User: How can a helical minibinder cover exposed aromatic rings on a sheet while accommodating the charged and polar groups around them? The target is a bacterial protein containing a cold-shock domain (CSD).

Target sequence: MAQGTVKWFNGAKGFGFITPEGGGADLFVHSSALGGDLQRLEDGQSVRFTVTQGAKGLQATEVSTC

Starting binder: SEEEEELDKFMSELAKAVSEINEALESGDYAEAYRILRRKVRKFRRLARKNANNPESSEEIKQAREALRYLYTQIRDAEEDGEEEEEED

The predicted pose of the binder on its target:
């Protein structure tokens, strides 16, 4: 489980990027990966997420606010 | 304006392109993934020029650029066994 800050999220288009707290490459997040009742993210929002690694690339999943 | 509407439509196309490219990568069709990305990059460059001095669209241009850079990195890493060899060697 990692933490980071929403760099930007385009709610109308349903995707955005998260800047990991410890540094590293920005992580893609799709609205379908948001957890709980979360339908969108706000720019600058602190979030907690799981990083998925592999052939499909690095993405944030199970994203929730913290 | 027409330029802002064209950019907004392009943003929707990008969201779909992420899914399409991910599916191509899952099936190992890197040529298809690159074809999708190159078409989007070409269109993005035209839209970015058309909107270069429009403050209303500057945020969407930044968003599109980051999305395209993300997609490129994913395809290249997956095609080359997930990493650039010169970056690791």
């Amino acid at each position: 489980m990692a933490q980071g800050t929403v760099k930007w999220f385009n709610g109308a288009k349903g995707f955005g990027f998260i800047t990991p707290e410890g540094g590293g490459a920005d992580l893609f997040v799709h609205s379908s990966a948001l957890g709980g009742d979360l339908q969108r993210l706000e720019d600058g929002q602190s979030v907690r997420f799981t990083v998925t690694q592999g052939a499909k690339g690095l993405q944030a999943t199970e994203v929730s606010t913290c | 304006s027409e330029e802002e509407e064209e950019l907004d439509k392009f943003m929707s196309e990008l969201a779909k392109a992420v899914s399409e490219i991910n599916e191509a990568l899952e099936s190992g069709d890197y040529a298809e993934a690159y074809r999708i990305l190159r078409r989007k990059v070409r269109k993005f460059r035209r839209l970015a020029r058309k909107n270069a001095n429009n403050p209303e669209s500057s945020e969407e241009i930044k968003q599109a650029r980051e999305a395209l850079r993300y997609l490129y990195t994913q395809i290249r890493d997956a095609e080359e066994d997930g990493e650039e060899e010169e970056e690791e060697d």

Model: All structures and outcomes here are computed, and none comes from an assay. The target's strands present Trp8, Phe15, Phe17 and Phe28, bordered by Lys7, Asn10 and His30, with Lys13, Asp26 and Lys56 in loops. The binder meets this face with helices 1 and 3. Each mutant is compared with the reference, the best design so far.

User: What do Ala15Leu, Asp29Gly and Tyr70His do to the binder?

Model: Predicted affinity holds about level, so the starting design remains the reference. Leu15 reaches past the target's Phe15 to His30. His70 keeps the tyrosine's contact with target Phe17 but gives up Phe28 and the hydrogen bonds to Gln59 and the Leu58 backbone. Binder position 29, in a loop, has no lasting contact either way. A gain and a loss may cancel.

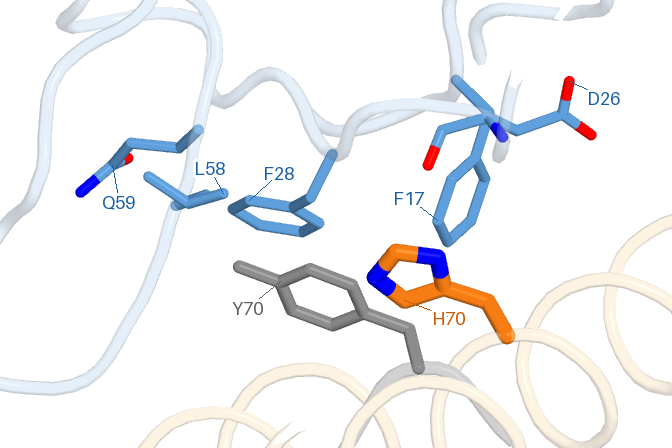
Tyr70His near target Phe17, Phe28, Leu58 and Gln59, with the old side chain gray, the new one orange and target residues blue. The close-ups each come from a single predicted structure, whose polar contacts are dashed; the description keeps to bonds found in a majority of the models.

User: And Ser12Leu, Leu14Ile and Glu66Asp?

Model: The mutant performs much like the reference in silico and is set aside. Leu12 rests against target Lys13 as serine does, and Ile14 only grazes target Phe15. Asp66 keeps the salt bridge to target Lys7 and the hydrogen bond to Trp8. It escapes the like charge of target Asp26 but loses glutamate's packing on Lys7 and Trp8.

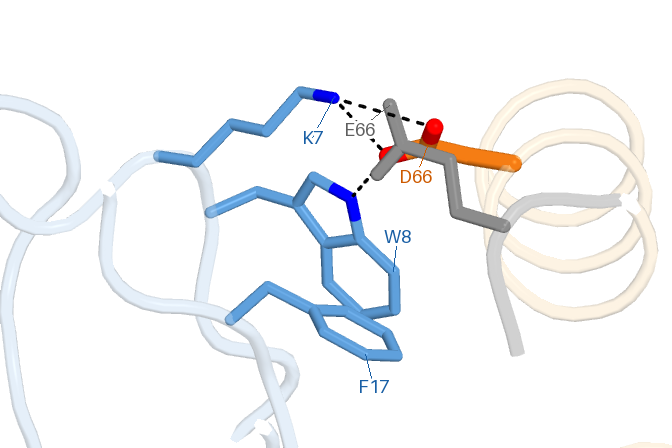
Glu66Asp beside target Lys7, Trp8 and Phe17.

User: What about Tyr70His alone?

Model: Predicted affinity falls, and the change is dropped. No reliable pose emerges. The smaller ring probably cannot replace tyrosine's coverage of target Phe17 and Phe28, or its hydrogen bonds, in this setting.

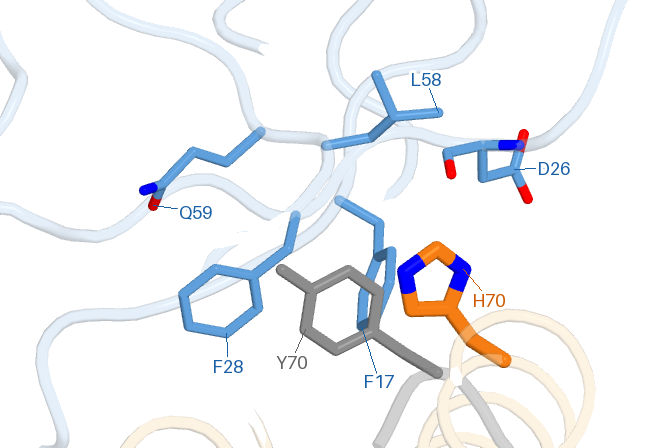
Tyr70His with target Phe17, Phe28, Leu58 and Gln59.

User: How does Asp8Glu fare?

Model: It underperforms in silico, so Asp8 stays. That aspartate, on helix 1, packs against target Lys13 and forms a salt bridge with it. Glutamate keeps the charge, yet the binder's placement becomes uncertain, suggesting that the extra length fits poorly.

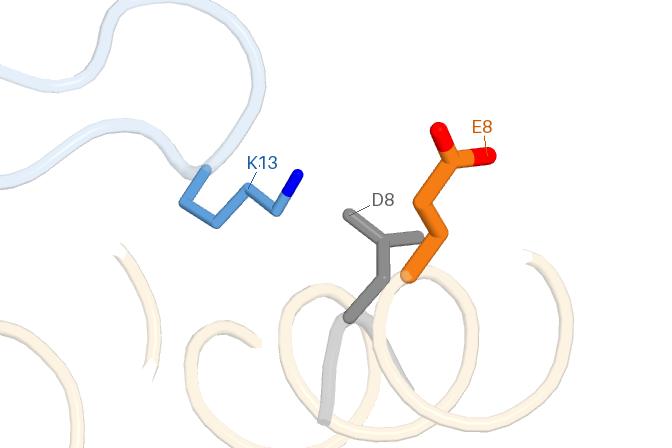
Asp8Glu next to target Lys13.

User: And Gln63Met, on helix 3?

Model: This is expected to reduce affinity and is not kept. Gln63 lies against target Trp8 and hydrogen-bonds to Asn10. Methionine is similar in size but lacks the amide. The lost hydrogen bond is a plausible cause, though there is no dependable pose to inspect.

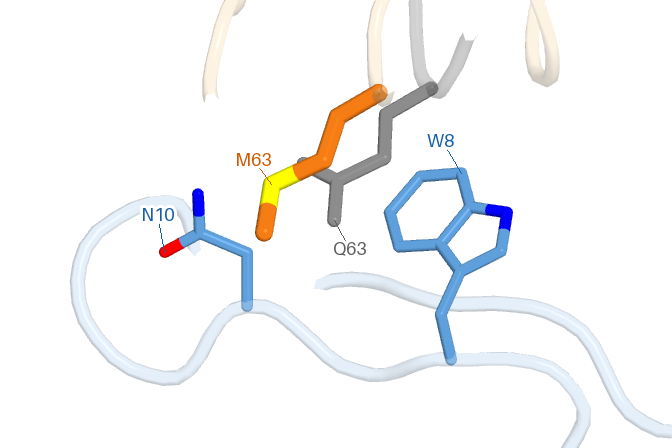
Gln63Met beside target Trp8 and Asn10.

User: What if Asp8Glu, Ala15Ile and Glu66Gly come together?

Model: They are predicted to destabilize the complex, leaving the pose unresolved and the reference unchanged. Glu8 already fares poorly alone. Isoleucine puts a branched side chain where alanine meets target Phe15, while glycine removes the acid that engages target Lys7 and Trp8 and tends to weaken helices. Their shares cannot be separated.

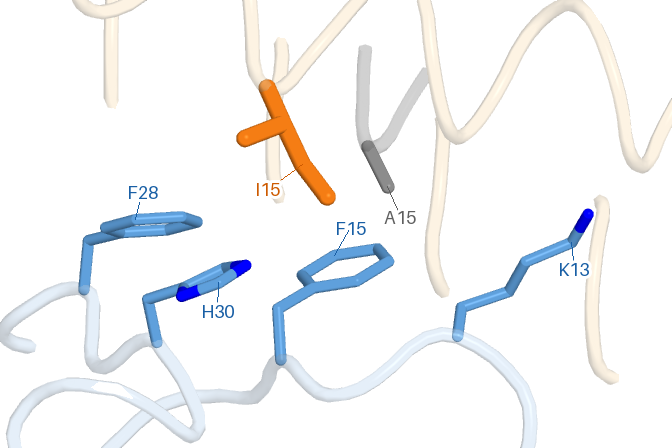
Ala15Ile near target Phe15, Phe28 and His30.

User: What happens with Asp8Ser, Met11Leu and Thr73Arg?

Model: Predicted affinity rises sharply, and this mutant becomes the reference. Ser8 replaces the salt bridge to target Lys13 with a hydrogen bond. Leu11 keeps methionine's contact with Lys13 and adds target Phe15. Position 73 makes no persistent contact before or after. Helix 1 may sit more snugly, but no single change can take the credit.

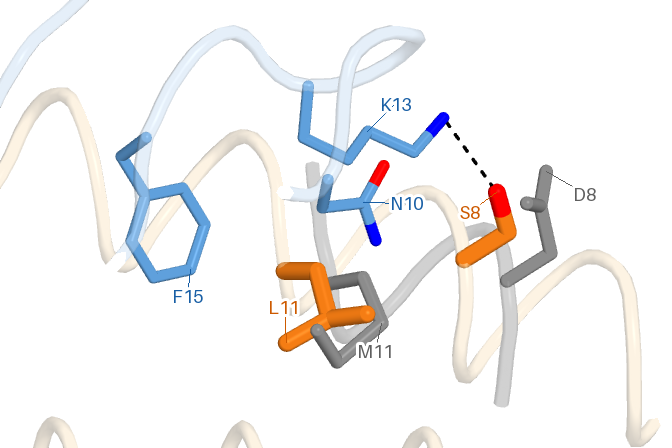
Met11Leu and Asp8Ser near target Asn10, Lys13 and Phe15.

User: How about Ala15Asn, Glu26Arg and Tyr70Glu?

Model: The mutant underperforms badly in silico and is discarded. With no trustworthy pose, the reasons are inferred. Asn15 puts an amide against target Phe15, the binder's Arg26 brings positive charge toward target Lys56, and Glu70 replaces a ring lying on target Phe17 and Phe28 with a charge that is costly to bury.

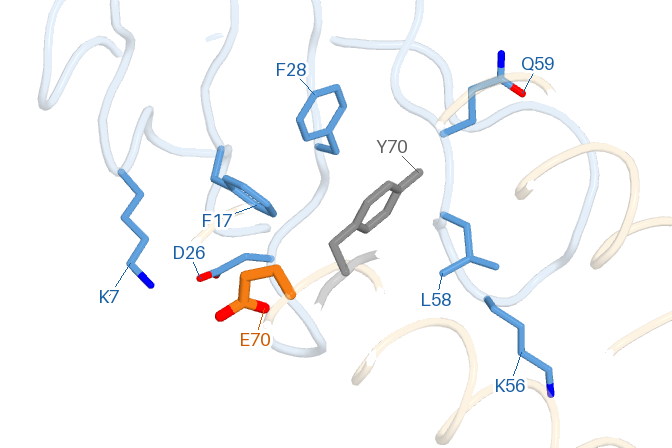
Tyr70Glu among target Phe17, Asp26, Phe28 and Lys56.

User: And Gln63Ile, Tyr70Arg and Gln74Leu?

Model: A large drop in affinity is predicted, so the reference stands. The binder finds no convincing placement. Ile63 cannot offer glutamine's hydrogen bond to target Asn10, Arg70 puts a flexible cation in place of the ring on target Phe17 and Phe28, and Leu74 alters the contact with target Gly57. Any of these could contribute.

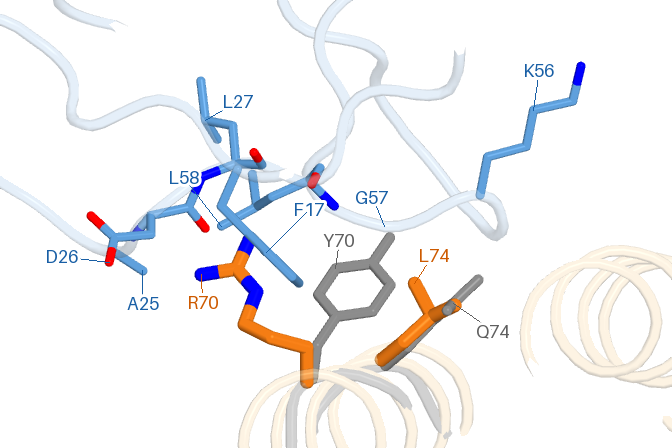
Tyr70Arg and Gln74Leu laid onto the earlier design's pose, near target Phe17, Asp26, Lys56 and Gly57.

User: What does Glu66Asp do by itself?

Model: It is predicted to stabilize the complex and joins the reference. Aspartate preserves the salt bridge to target Lys7, the hydrogen bond to Trp8 and the packing on Trp8 and Phe17, while no longer sitting close to target Asp26. Less repulsion is a likely benefit, one that the earlier background or companion changes may have masked.

Elsewhere, the binder's Ser8 gains a backbone hydrogen bond to target Lys13, Asn22 bonds to the Lys56 backbone and Ala67 meets Phe17, although Leu11 leaves Phe15.

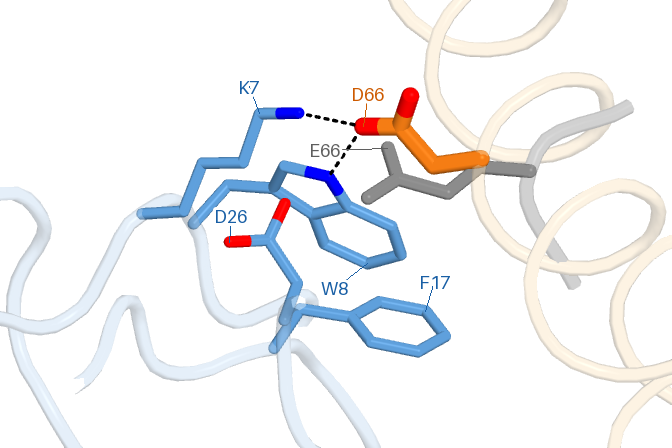
Glu66Asp with target Lys7, Trp8, Phe17 and Asp26.

User: And Tyr70His on this reference?

Model: Predicted affinity falls steeply, so tyrosine stays. Histidine retains target Phe17 but loses Phe28, Leu58 and the hydrogen bond to the Leu58 backbone. The binder's Leu11 regains target Phe15, but Asp66, Arg73 and Gln74 lose their packing on target Phe17, Ala25 and Gly57, respectively. Helix 3 appears to loosen.

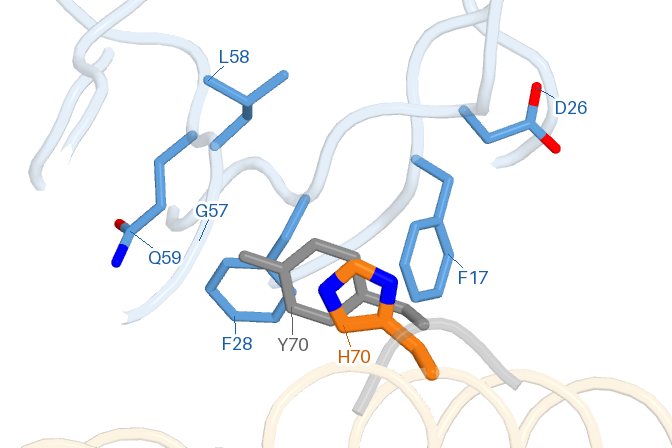
Tyr70His near target Phe17, Phe28, Gly57 and Leu58.

User: What comes of Ala15Leu, Asn22Gly and Glu32Arg?

Model: This mutant outperforms the reference in silico and replaces it. Alanine touches only target Phe15, whereas Leu15 spans Phe15, Phe28 and His30. Gly22 gives up asparagine's hydrogen bond to the target's Lys56 backbone and merely brushes that residue. Position 32, on helix 2, makes no stable contact in either form. Broader coverage of the rings is an appealing explanation, but leucine is not tested alone.

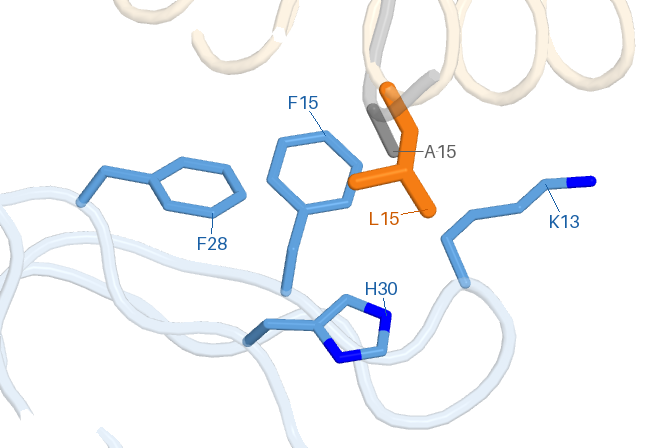
Ala15Leu against target Phe15, Phe28 and His30.

User: With those in place, what does Tyr70His do?

Model: Here it is expected to enhance affinity, and it is carried forward. His70 touches both target Phe17 and Phe28, adds Gly57, and hydrogen-bonds to the backbone of Lys56 instead of Leu58. The binder's Val18 also meets target Lys56, and Gln74 packs against Ala55 and bonds to its backbone, though Ala67 leaves Phe17.

The smaller ring may let this target loop approach more closely. Leu15 is present both times histidine is tolerated, hinting at cooperation, but Gly22 or Arg32 could also matter here.

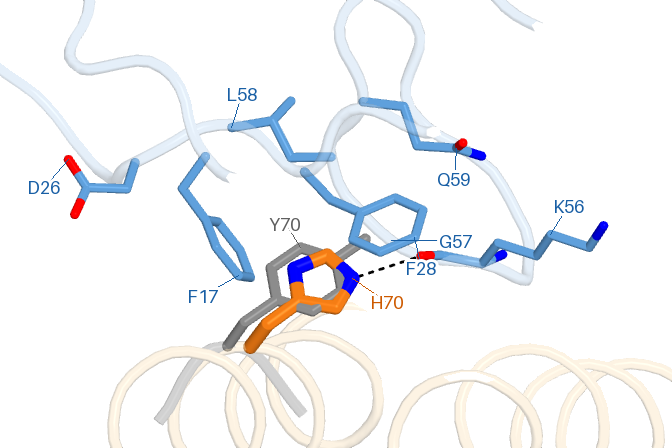
Tyr70His with target Phe17, Phe28, Lys56 and Gly57.

User: What about Ser12Asn, Gln63Leu and Asp77Glu?

Model: They are predicted to destabilize the complex severely and are rejected. No credible pose remains. Ser12 hydrogen-bonds to target Lys13 in the reference, while Asp77 only skims target Gln53. Leu63, like methionine and isoleucine, cannot hydrogen-bond to target Asn10, which fits the pattern without isolating the cause.

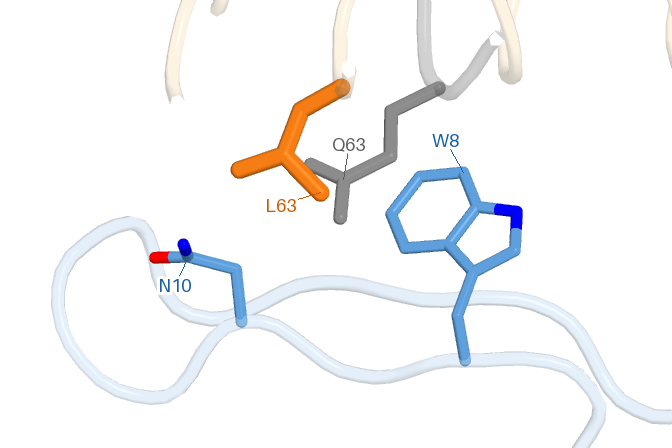
Gln63Leu beside target Trp8 and Asn10.

User: And Gln74Met?

Model: Predicted affinity is essentially unchanged, and glutamine stays. Methionine keeps target Lys56 but loses Ala55, Gly57 and the hydrogen bond to the Ala55 backbone. The binder's Glu26 also leaves Ala55. These contacts at the rim seem to be replaceable.

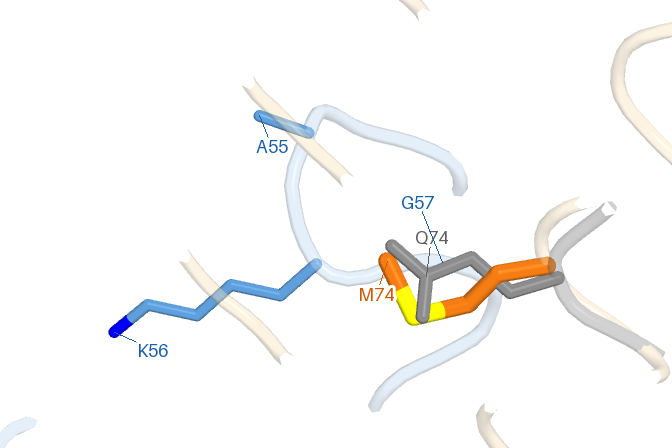
Gln74Met along target Ala55, Lys56 and Gly57.

User: How does Ala78Leu fare?

Model: It is expected to reduce affinity greatly and is not adopted. Neither residue has a sustained target contact, so any effect is presumably indirect, perhaps through how helix 3 sits. His70 loses target Phe28 and its bond to the Lys56 backbone, and Asp66 loses Phe17. New packing of binder Ser19, Gln63 and Ala67 on target Lys56, Asn10 and Phe17 apparently does not compensate.

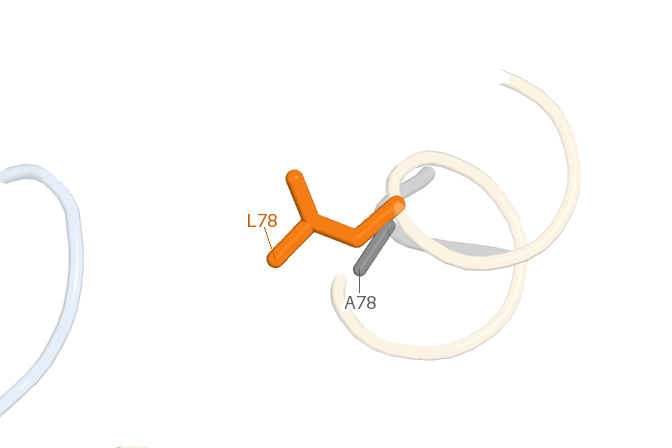
Ala78Leu with the old binder laid onto the new pose and no target residue near enough to draw.

User: What does Leu11Phe do?

Model: In silico it underperforms by a wide margin, so leucine stays. Phenylalanine keeps target Lys13 and adds Phe15, but the binder's Ser8 and Ser12 lose their hydrogen bonds to Lys13. Binder Glu60 instead pairs with Lys13 and bonds to target Asn10, while Asp66 comes near target Asp26. The bulky ring seems to gain its contact by disturbing the polar arrangement around it.

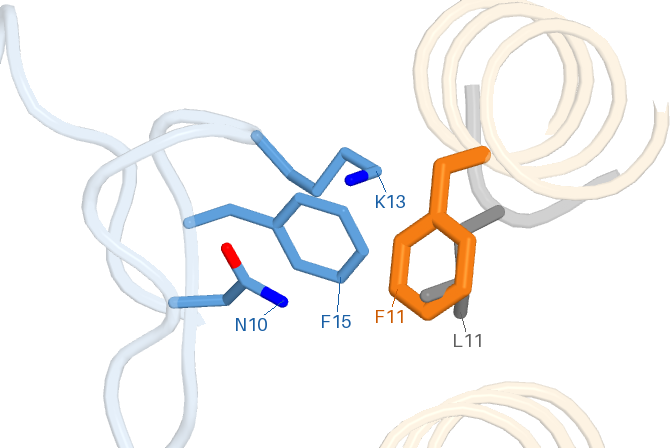
Leu11Phe near target Asn10, Lys13 and Phe15.

User: Which design is best overall?

Model: The one carrying Asp8Ser, Met11Leu, Ala15Leu, Asn22Gly, Glu32Arg, Glu66Asp, Tyr70His and Thr73Arg. It far outperforms the start in silico, and its interface is modelled with confidence.

Final binder: SEEEEELSKFLSELLKAVSEIGEALESGDYARAYRILRRKVRKFRRLARKNANNPESSEEIKQARDALRHLYRQIRDAEEDGEEEEEED

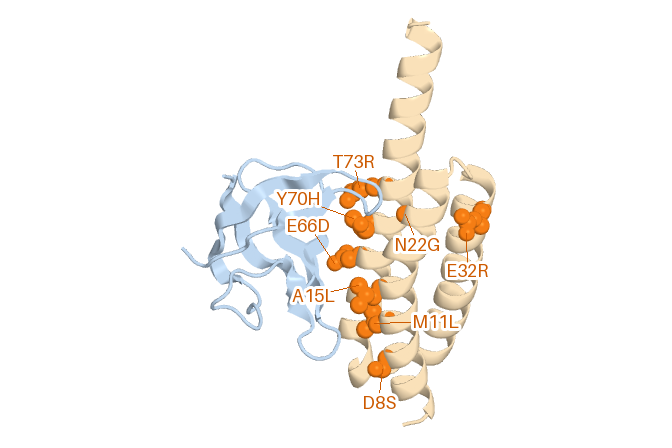
The whole final complex, with the target pale blue, the binder pale orange and side chains that differ from the start as orange spheres.

User: So what does this target want from a binder?

Model: The predictions favor moderately sized side chains over its aromatic face, with well-placed polar groups around them. On helix 1, Leu15 and Val18 cover the patch formed by target Phe15, Phe28 and His30, while Ser8, Leu11 and Ser12 surround target Lys13.

On helix 3, they favor an amide at 63 for target Trp8 and Asn10, and a short acid at 66 that reaches Lys7 and Trp8 while avoiding Asp26. Position 70 needs a ring on target Phe17 and Phe28: tyrosine in the earlier backgrounds, histidine once Leu15, Gly22 and Arg32 are present. Position 74 is more forgiving.

They disfavor glutamate at binder position 8, phenylalanine at 11, nonpolar replacements at 63 and leucine at 78. Glutamate and arginine at 70 also look unpromising, though both appear only alongside other changes.